A methionine on one of the target's helices sat in the middle of the site, among other hydrophobic side chains and charged neighbours. The target was a carrier domain-containing protein from Nocardia, possibly a single domain of it, and the binder was a 73-residue helical miniprotein. Every structure and binding outcome here was computed, and none was measured.

Target sequence: MPNPTEPAAVAGAAVCDLFAQELKTPVQLDDVIEQLPNIESVRFMRILTRIEDHFGIVLDDEAVFAVATVGELAQIVAEPSSGTHA

Starting binder, the first lead: MSEEEEEEEEEYFRELLRLLRRRPRLGRILMAVLEGGPRSEEERRRRFERAVESPLMVEFLHEVLKEIFRRRR

The predicted pose of the binder on its target:
Amino acid sequence: MPNPTEPAAVAGAAVCDLFAQELKTPVQLDDVIEQLPNIESVRFMRILTRIEDHFGIVLDDEAVFAVATVGELAQIVAEPSSGTHA
Amino acid sequence: MSEEEEEEEEEYFRELLRLLRRRPRLGRILMAVLEGGPRSEEERRRRFERAVESPLMVEFLHEVLKEIFRRRR
């Protein structure tokens, strides 16, 4: 039986690391992206691009624009074909 | 403007374009605003805000526009 939290946990660690590298501060899954220290529009775009390069994926603009937390973004990364059922 | 500042601005602009190319919807929104003719900065920001819900994406589009207009001087 697939465990839906296991892929998100693996992706979540990498996503947090990519945020932390760009922002030079620790980042957790529960953090609200717009409230992160040092967050800026260009830095966020760099982080998205680095996530795409790291995982070898293309993030959908509309899905990414809708997330509020780092963990929500990590879920998109972990579930490339599962849809948006929450 | 010094040559060092021009080189930094050129590199920054190339980076902005590289980032924008990864976001095709943002690119379309930007072009739609540019095709609409002269507008104030406030009017362009309002159009971005209607098109995307993310404040970070709005600020990114604004940043790209600032660099485009800067290069058209």

## Candidate 1: Leu16Ala/Leu26Phe

Binder Leu16 rested on target Val42, and Leu26 on target Met45 and Phe65. When we introduced both mutations, we saw far looser predicted binding. Ala16 hardly reached Val42, while Phe26 exchanged Met45 for Asp61. Thinner hydrophobic coverage probably outweighed the contacts gained elsewhere, though neither mutation was isolated.

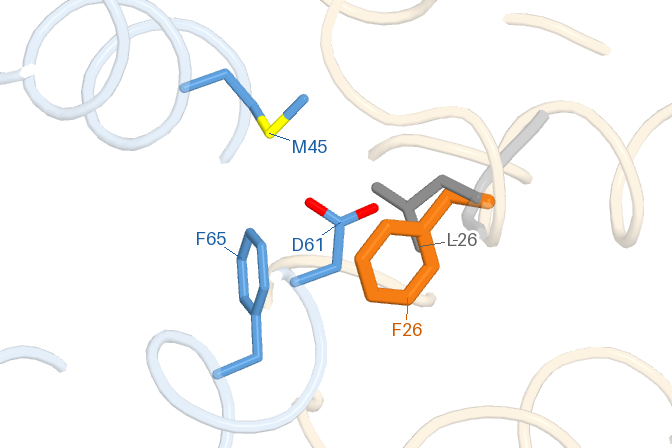
Leu26Phe beside target Met45, Asp61 and Phe65, with the old side chain gray, the new one orange and target residues blue. Throughout, dashed lines are the polar contacts of just the one model drawn; the text counts only contacts that most of the models share.

## Candidate 2: Arg25Lys/Phe60Met

Binder Arg25 hydrogen-bonded through the backbone to target Asp61 and formed a salt bridge with Glu62; Phe60 covered target Val42 and Met45. The prediction was that this pair greatly weakened binding. Lys25 preserved the arginine's contacts, but Met60 lost Val42, making the missing ring the likelier cause.

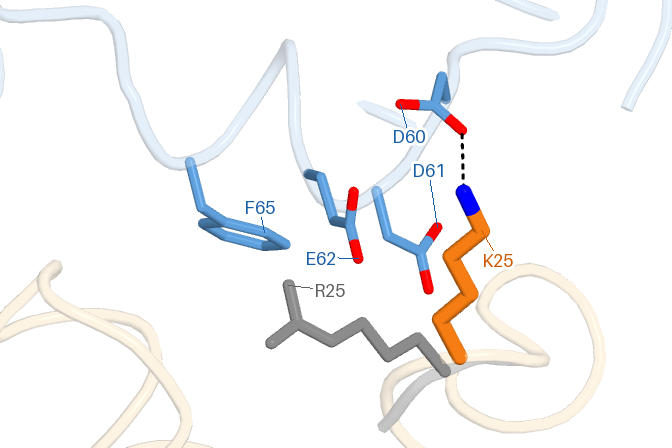
Arg25Lys near target Asp61, Glu62 and Phe65.

## Candidate 3: Met57Ala

Met57, on the binder's fourth helix, lay against target Phe44, Met45 and Phe65. The binder with alanine there was a stronger predicted hit and became the current lead. Ala57 touched only Phe65. Fewer contacts did not explain the gain, but a small side chain may have let the helix settle more comfortably.

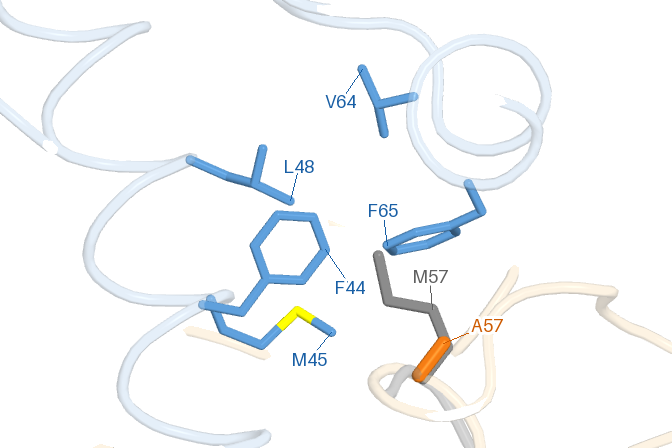
Met57Ala facing target Phe44, Met45 and Phe65.

## Candidate 4: Ser54Asn

Ser54, in a binder loop, leaned on target Phe65. With asparagine in its place, the binder was expected to bind about as before, and the current lead stayed. Asn54 kept the contact and added a hydrogen bond to the Phe65 backbone, which perhaps only replaced a bond to water.

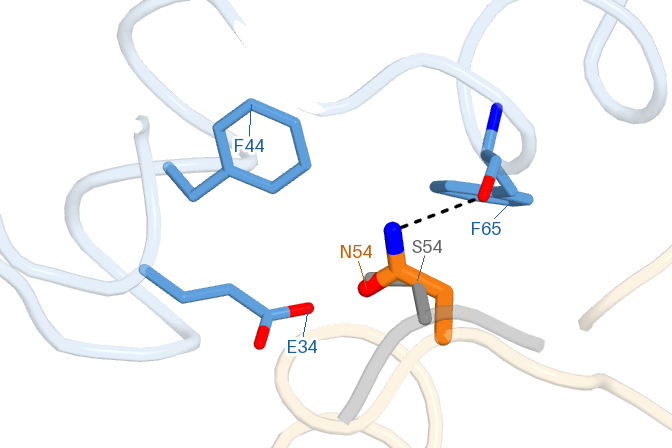
Ser54Asn with target Glu34, Phe44 and Phe65.

## Candidate 5: Arg25Ala/Ala57Leu

In the current lead, Arg25 touched target Asp61 and Glu62, and Ala57 touched target Phe65. Introducing these mutations gave looser modelled binding. Ala25 kept the backbone hydrogen bond but lost Glu62. Leu57 reached Phe44, while binder Ser54 came off Phe65. Renewed crowding at position 57 would fit the methionine result, although Ala25 could also have contributed.

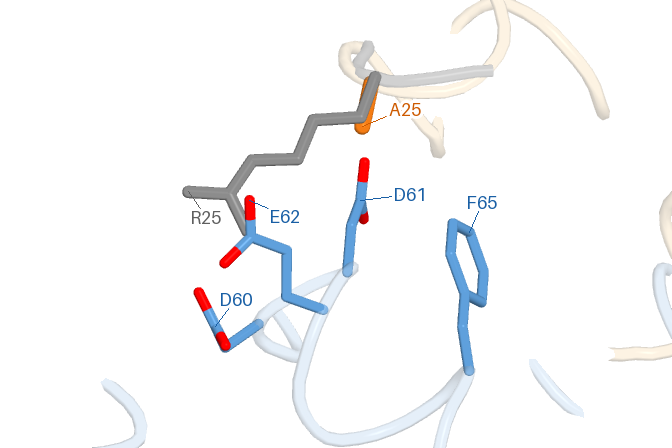
Arg25Ala near target Asp61, Glu62 and Phe65.

## Candidate 6: Glu15Trp/Arg22Asn

On the binder's first helix, Glu15 paired with target Arg46, while Arg22 lay against target Thr49 and formed salt bridges with Glu52 and Asp53. The two mutations were predicted to weaken binding sharply. Trp15 only grazed Arg46, and Asn22 offered just a hydrogen bond to Thr49. Neutral side chains apparently could not replace the charge pairing.

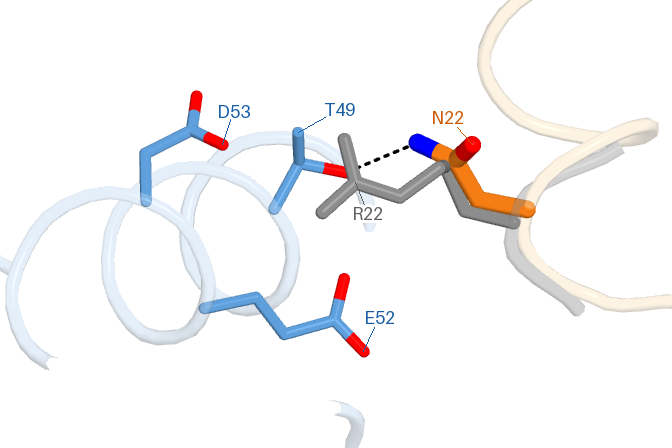
Arg22Asn opposite target Thr49, Glu52 and Asp53.

## Candidate 7: Phe60Leu

Binder Phe60 spanned target Val42 and Met45. The leucine version was a weaker predicted hit than the current lead. Leu60 retained only Met45, and binder Leu16 and Leu26 lost their contacts with Val42 and Met45, respectively. The ring seemed both to cover the patch and to support the packing around it.

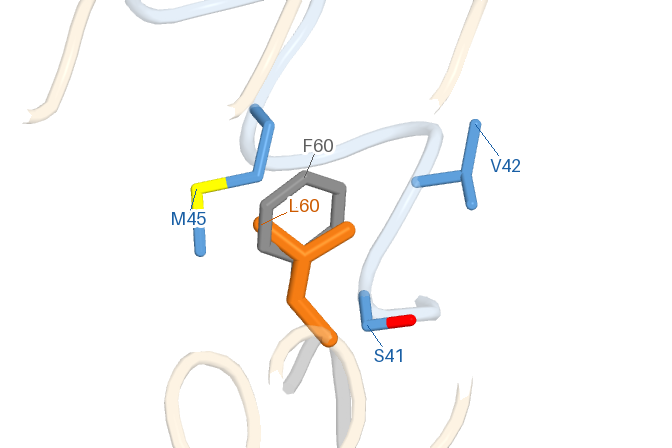
Phe60Leu over target Ser41, Val42 and Met45.

## Candidate 8: Pro55Glu/Phe60Leu

Binder Pro55 sat against target Glu34, and Phe60 against Val42 and Met45. Carrying both mutations, the binder was expected to bind less readily. Glu55 made a backbone hydrogen bond to Glu34, but the losses seen with Leu60 alone recurred. Those were probably enough to account for the result.

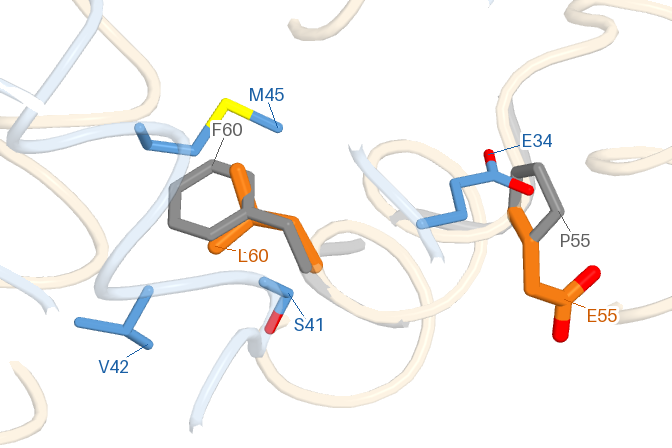
Pro55Glu/Phe60Leu with target Glu34, Val42 and Met45.

## Candidate 9: Arg23Lys/Phe60Gln

Arg23, in a binder loop, ran along target Met45, Leu48 and Phe65 and formed salt bridges with Glu52 and Asp61. Phe60 met Val42 and Met45. Introducing this pair made predicted binding far looser. No reliable pose emerged, so contacts could not explain it, though a polar glutamine was plausibly ill suited to a hydrophobic patch.

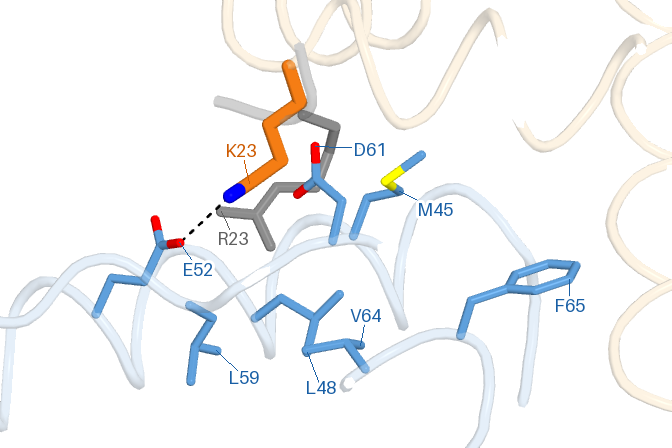
Arg23Lys with target Met45, Glu52, Asp61 and Phe65.

## Candidate 10: Arg23Lys/Pro24Gln

Binder Arg23 linked target Glu52 and Asp61, whereas Pro24 only brushed Asp61. The calculation suggested that these mutations weakened binding substantially. Lys23 kept the Glu52 salt bridge but lost the one to Asp61, along with the Phe65 contact; Gln24 remained marginal. Arginine's broad charged tip probably spanned the acids better, although removing proline may also have loosened the backbone.

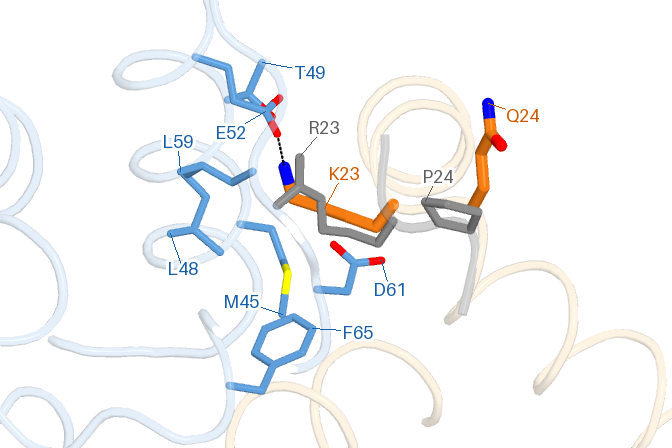
Arg23Lys/Pro24Gln near target Met45, Glu52 and Asp61.

## Candidate 11: Leu19Tyr/Phe60Gln

Binder Leu19 nestled against target Met45 and Arg46, and Phe60 against Val42 and Met45. The binder with both mutations was a far weaker predicted hit. Its placement was too uncertain to assign contacts. Both mutations brought polar groups toward Met45, a possible cause, but their shares could not be separated.

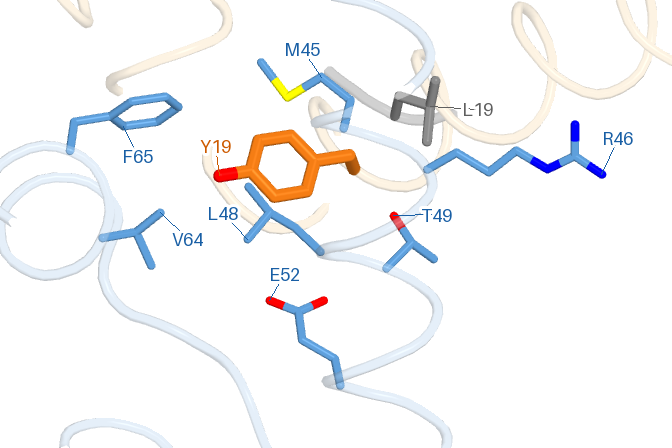
Leu19Tyr with target Met45, Arg46 and Thr49.

## Candidate 12: Pro55Glu/Leu56Glu

Binder Pro55 touched target Glu34, and Leu56 fitted against target Ile39, Glu40, Ser41 and Phe44. With glutamate at both positions, the binder was modelled to bind much less readily. The pose moved, neither glutamate held a lasting contact, and binder Arg23 left Met45. Negative charge likely clashed with a hydrophobic spot bordered by acids.

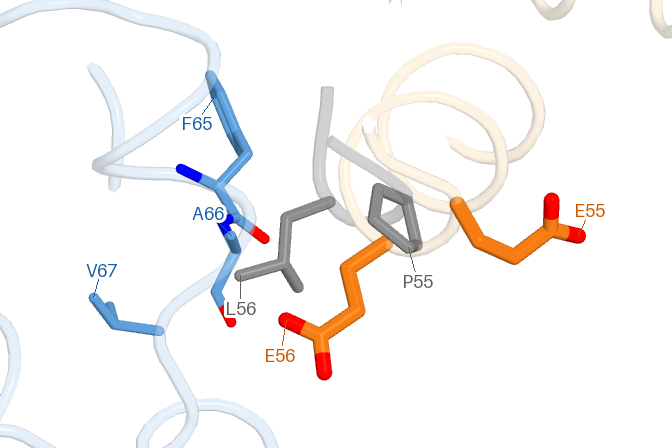
Pro55Glu/Leu56Glu, with the old binder laid onto the new pose, near target Phe65, Ala66 and Val67.

## Candidate 13: Arg25Met/Phe60Val

Binder Arg25 contacted target Asp61 and Glu62, while Phe60 covered Val42 and Met45. When we introduced these mutations, predicted binding became far looser. Met25 reproduced the arginine's contacts, whereas Val60 touched Ser41 and Met45 but missed Val42. Suspicion fell on valine, which is short and also poorly suited to helices.

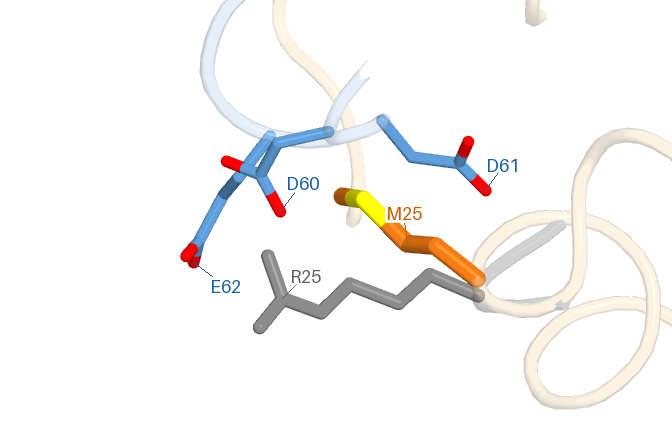
Arg25Met beside target Asp60, Asp61 and Glu62.

## Candidate 14: Leu56Ala/Phe60Pro

Binder Leu56 and Phe60 together covered the target from Ile39 to Met45. Replacing both was predicted to weaken binding severely. Neither new residue stayed in contact, and the binder moved, bringing its Tyr12 onto target Glu40 and Val42 while Arg22 and Arg23 lost contacts. Beyond the lost hydrophobic bulk, proline may have distorted the helix.

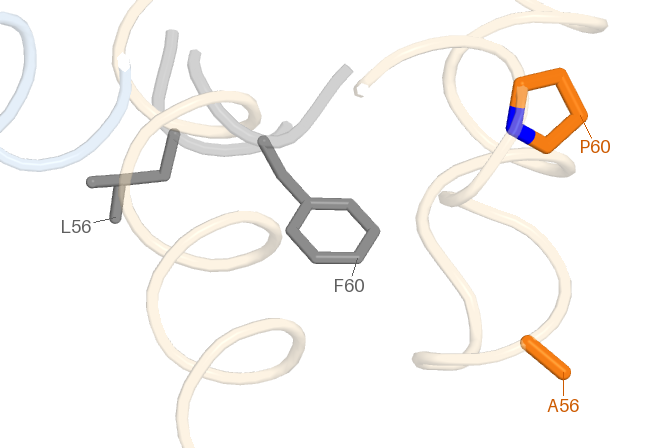
Leu56Ala/Phe60Pro, with the old binder laid onto the new pose and no target residue near enough to draw.

## Candidate 15: Glu53Ser

Glu53, in a binder loop, only skimmed target Phe65 and Ala66. The serine version was a comparable predicted hit, so the current lead remained. Ser53 hydrogen-bonded to the Phe65 backbone, while binder Arg25 lost touch with Glu62. These small changes at the rim may have cancelled out.

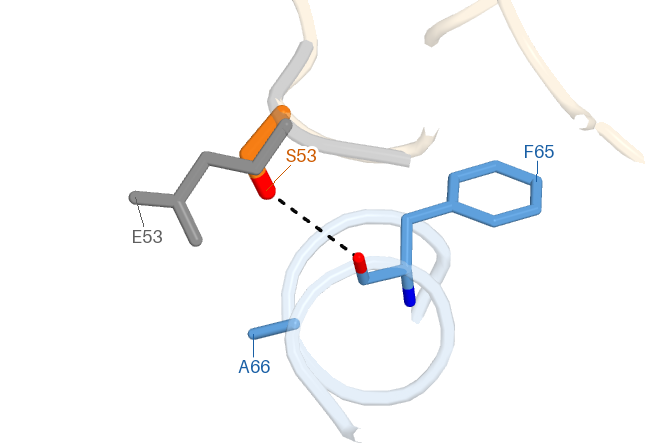
Glu53Ser next to target Phe65 and Ala66.

## Candidate 16: Glu53Gly/Leu56Gly

Binder Glu53 lay at the fringe near target Phe65, and Leu56 pressed against Ile39, Glu40, Ser41 and Phe44. With two glycines, the binder was expected to bind far less readily. Gly53 made no stable contact, Gly56 scarcely reached Ser41 and Met45, and binder Leu26 lost Met45. Since position 53 had tolerated serine, losing the leucine was the likelier cause.

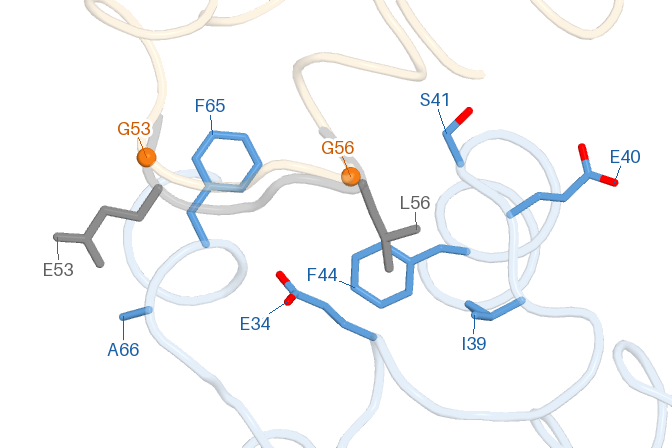
Glu53Gly/Leu56Gly with target Ile39, Ser41, Phe44 and Phe65.

## Candidate 17: Arg25Met/Ser54Asn

Binder Arg25 rested on target Asp61 and Glu62, and Ser54 on target Phe65. Introducing this pair gave tighter predicted binding, and it became the current lead, with Ala57 retained. Met25 preserved the packing and the backbone hydrogen bond, and Asn54 bonded to the Phe65 backbone. Asn54 alone had changed little, so the gain seemed to need Met25, by itself or in combination; its contacts did not show why.

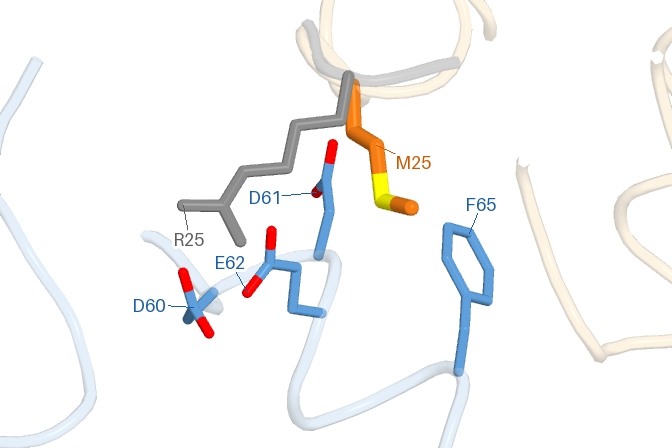
Arg25Met alongside target Asp61, Glu62 and Phe65.

## Candidate 18: Val64Ala

Val64, on the binder's fourth helix, had no persistent contact with the target. The prediction was that alanine left binding essentially unchanged, and the current lead was kept. Ala64 also stayed clear of the target, which presumably explained the tolerance.

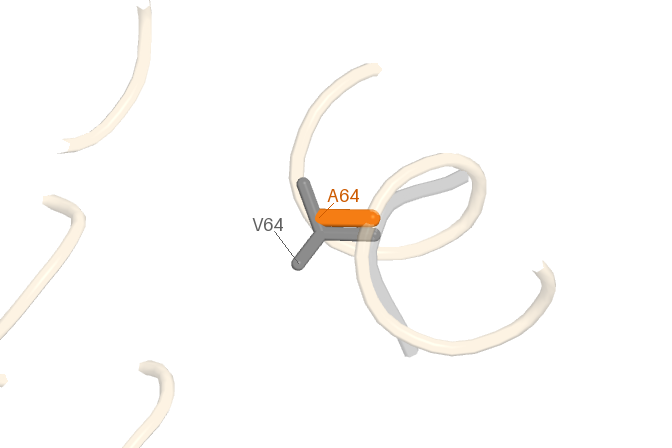
Val64Ala, with no target residue close enough to be shown.

## Candidate 19: Leu56Val

In the current lead, Leu56 touched target Glu34, Ile39, Glu40, Ser41 and Phe44. The binder with valine was a weaker predicted hit. Val56 no longer reached Ile39 or Glu40, although binder Phe60 gained Ser41. Hydrophobic character alone seemed insufficient without leucine's length.

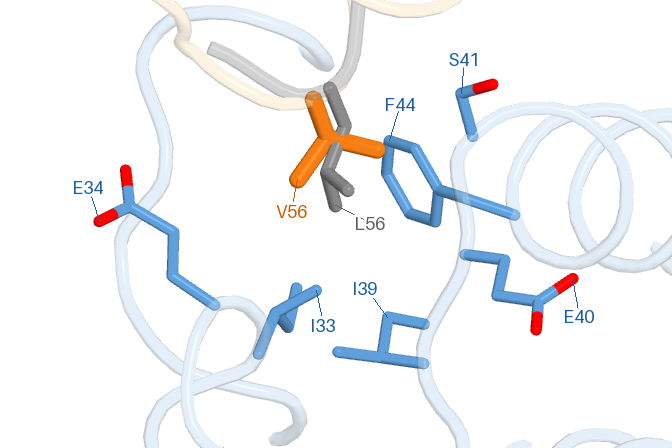
Leu56Val facing target Glu34, Ile39, Glu40 and Phe44.

## What the target favored

The best design was candidate 17, carrying Arg25Met/Ser54Asn/Met57Ala. It was predicted to bind far better than the starting binder, with a confidently modelled interface.

Final binder: MSEEEEEEEEEYFRELLRLLRRRPMLGRILMAVLEGGPRSEEERRRRFERAVENPLAVEFLHEVLKEIFRRRR

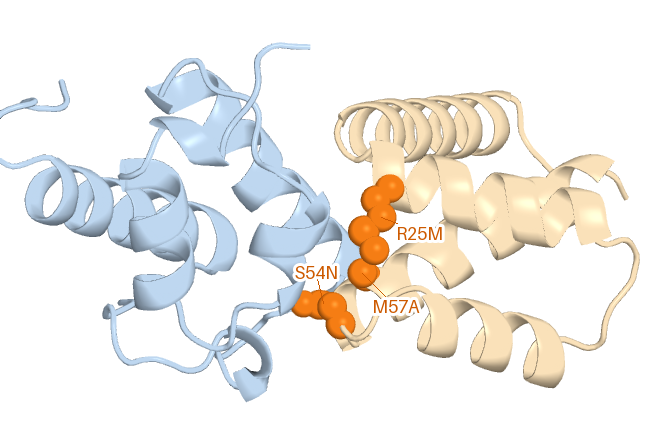
The final complex, with the target pale blue, the binder pale orange and side chains that differ from the start as orange spheres.

The predictions favored a hydrophobic core, with binder Phe60 across target Val42 and Met45, and Leu56 reaching Ile39 and Phe44. Single mutations supported both choices. Binder Leu16, Leu19 and Leu26 completed the cover over Val42, Met45 and Phe65, though they were changed only in pairs. Position 57 did best with a small alanine against Phe65.

Around that core, the models favored complementary charges, again on evidence from paired mutations: binder Glu15 opposite target Arg46, Arg22 opposite Glu52 and Asp53, and Arg23 between Glu52 and Asp61. Position 25 needed no charge, and methionine there did well together with Asn54. Positions 53 and 64 tolerated smaller residues.

The predictions argued against shorter or polar side chains at positions 56 and 60, bulk at 57, and lysine in place of Arg23. An extra hydrogen bond at the rim did not by itself improve predicted binding.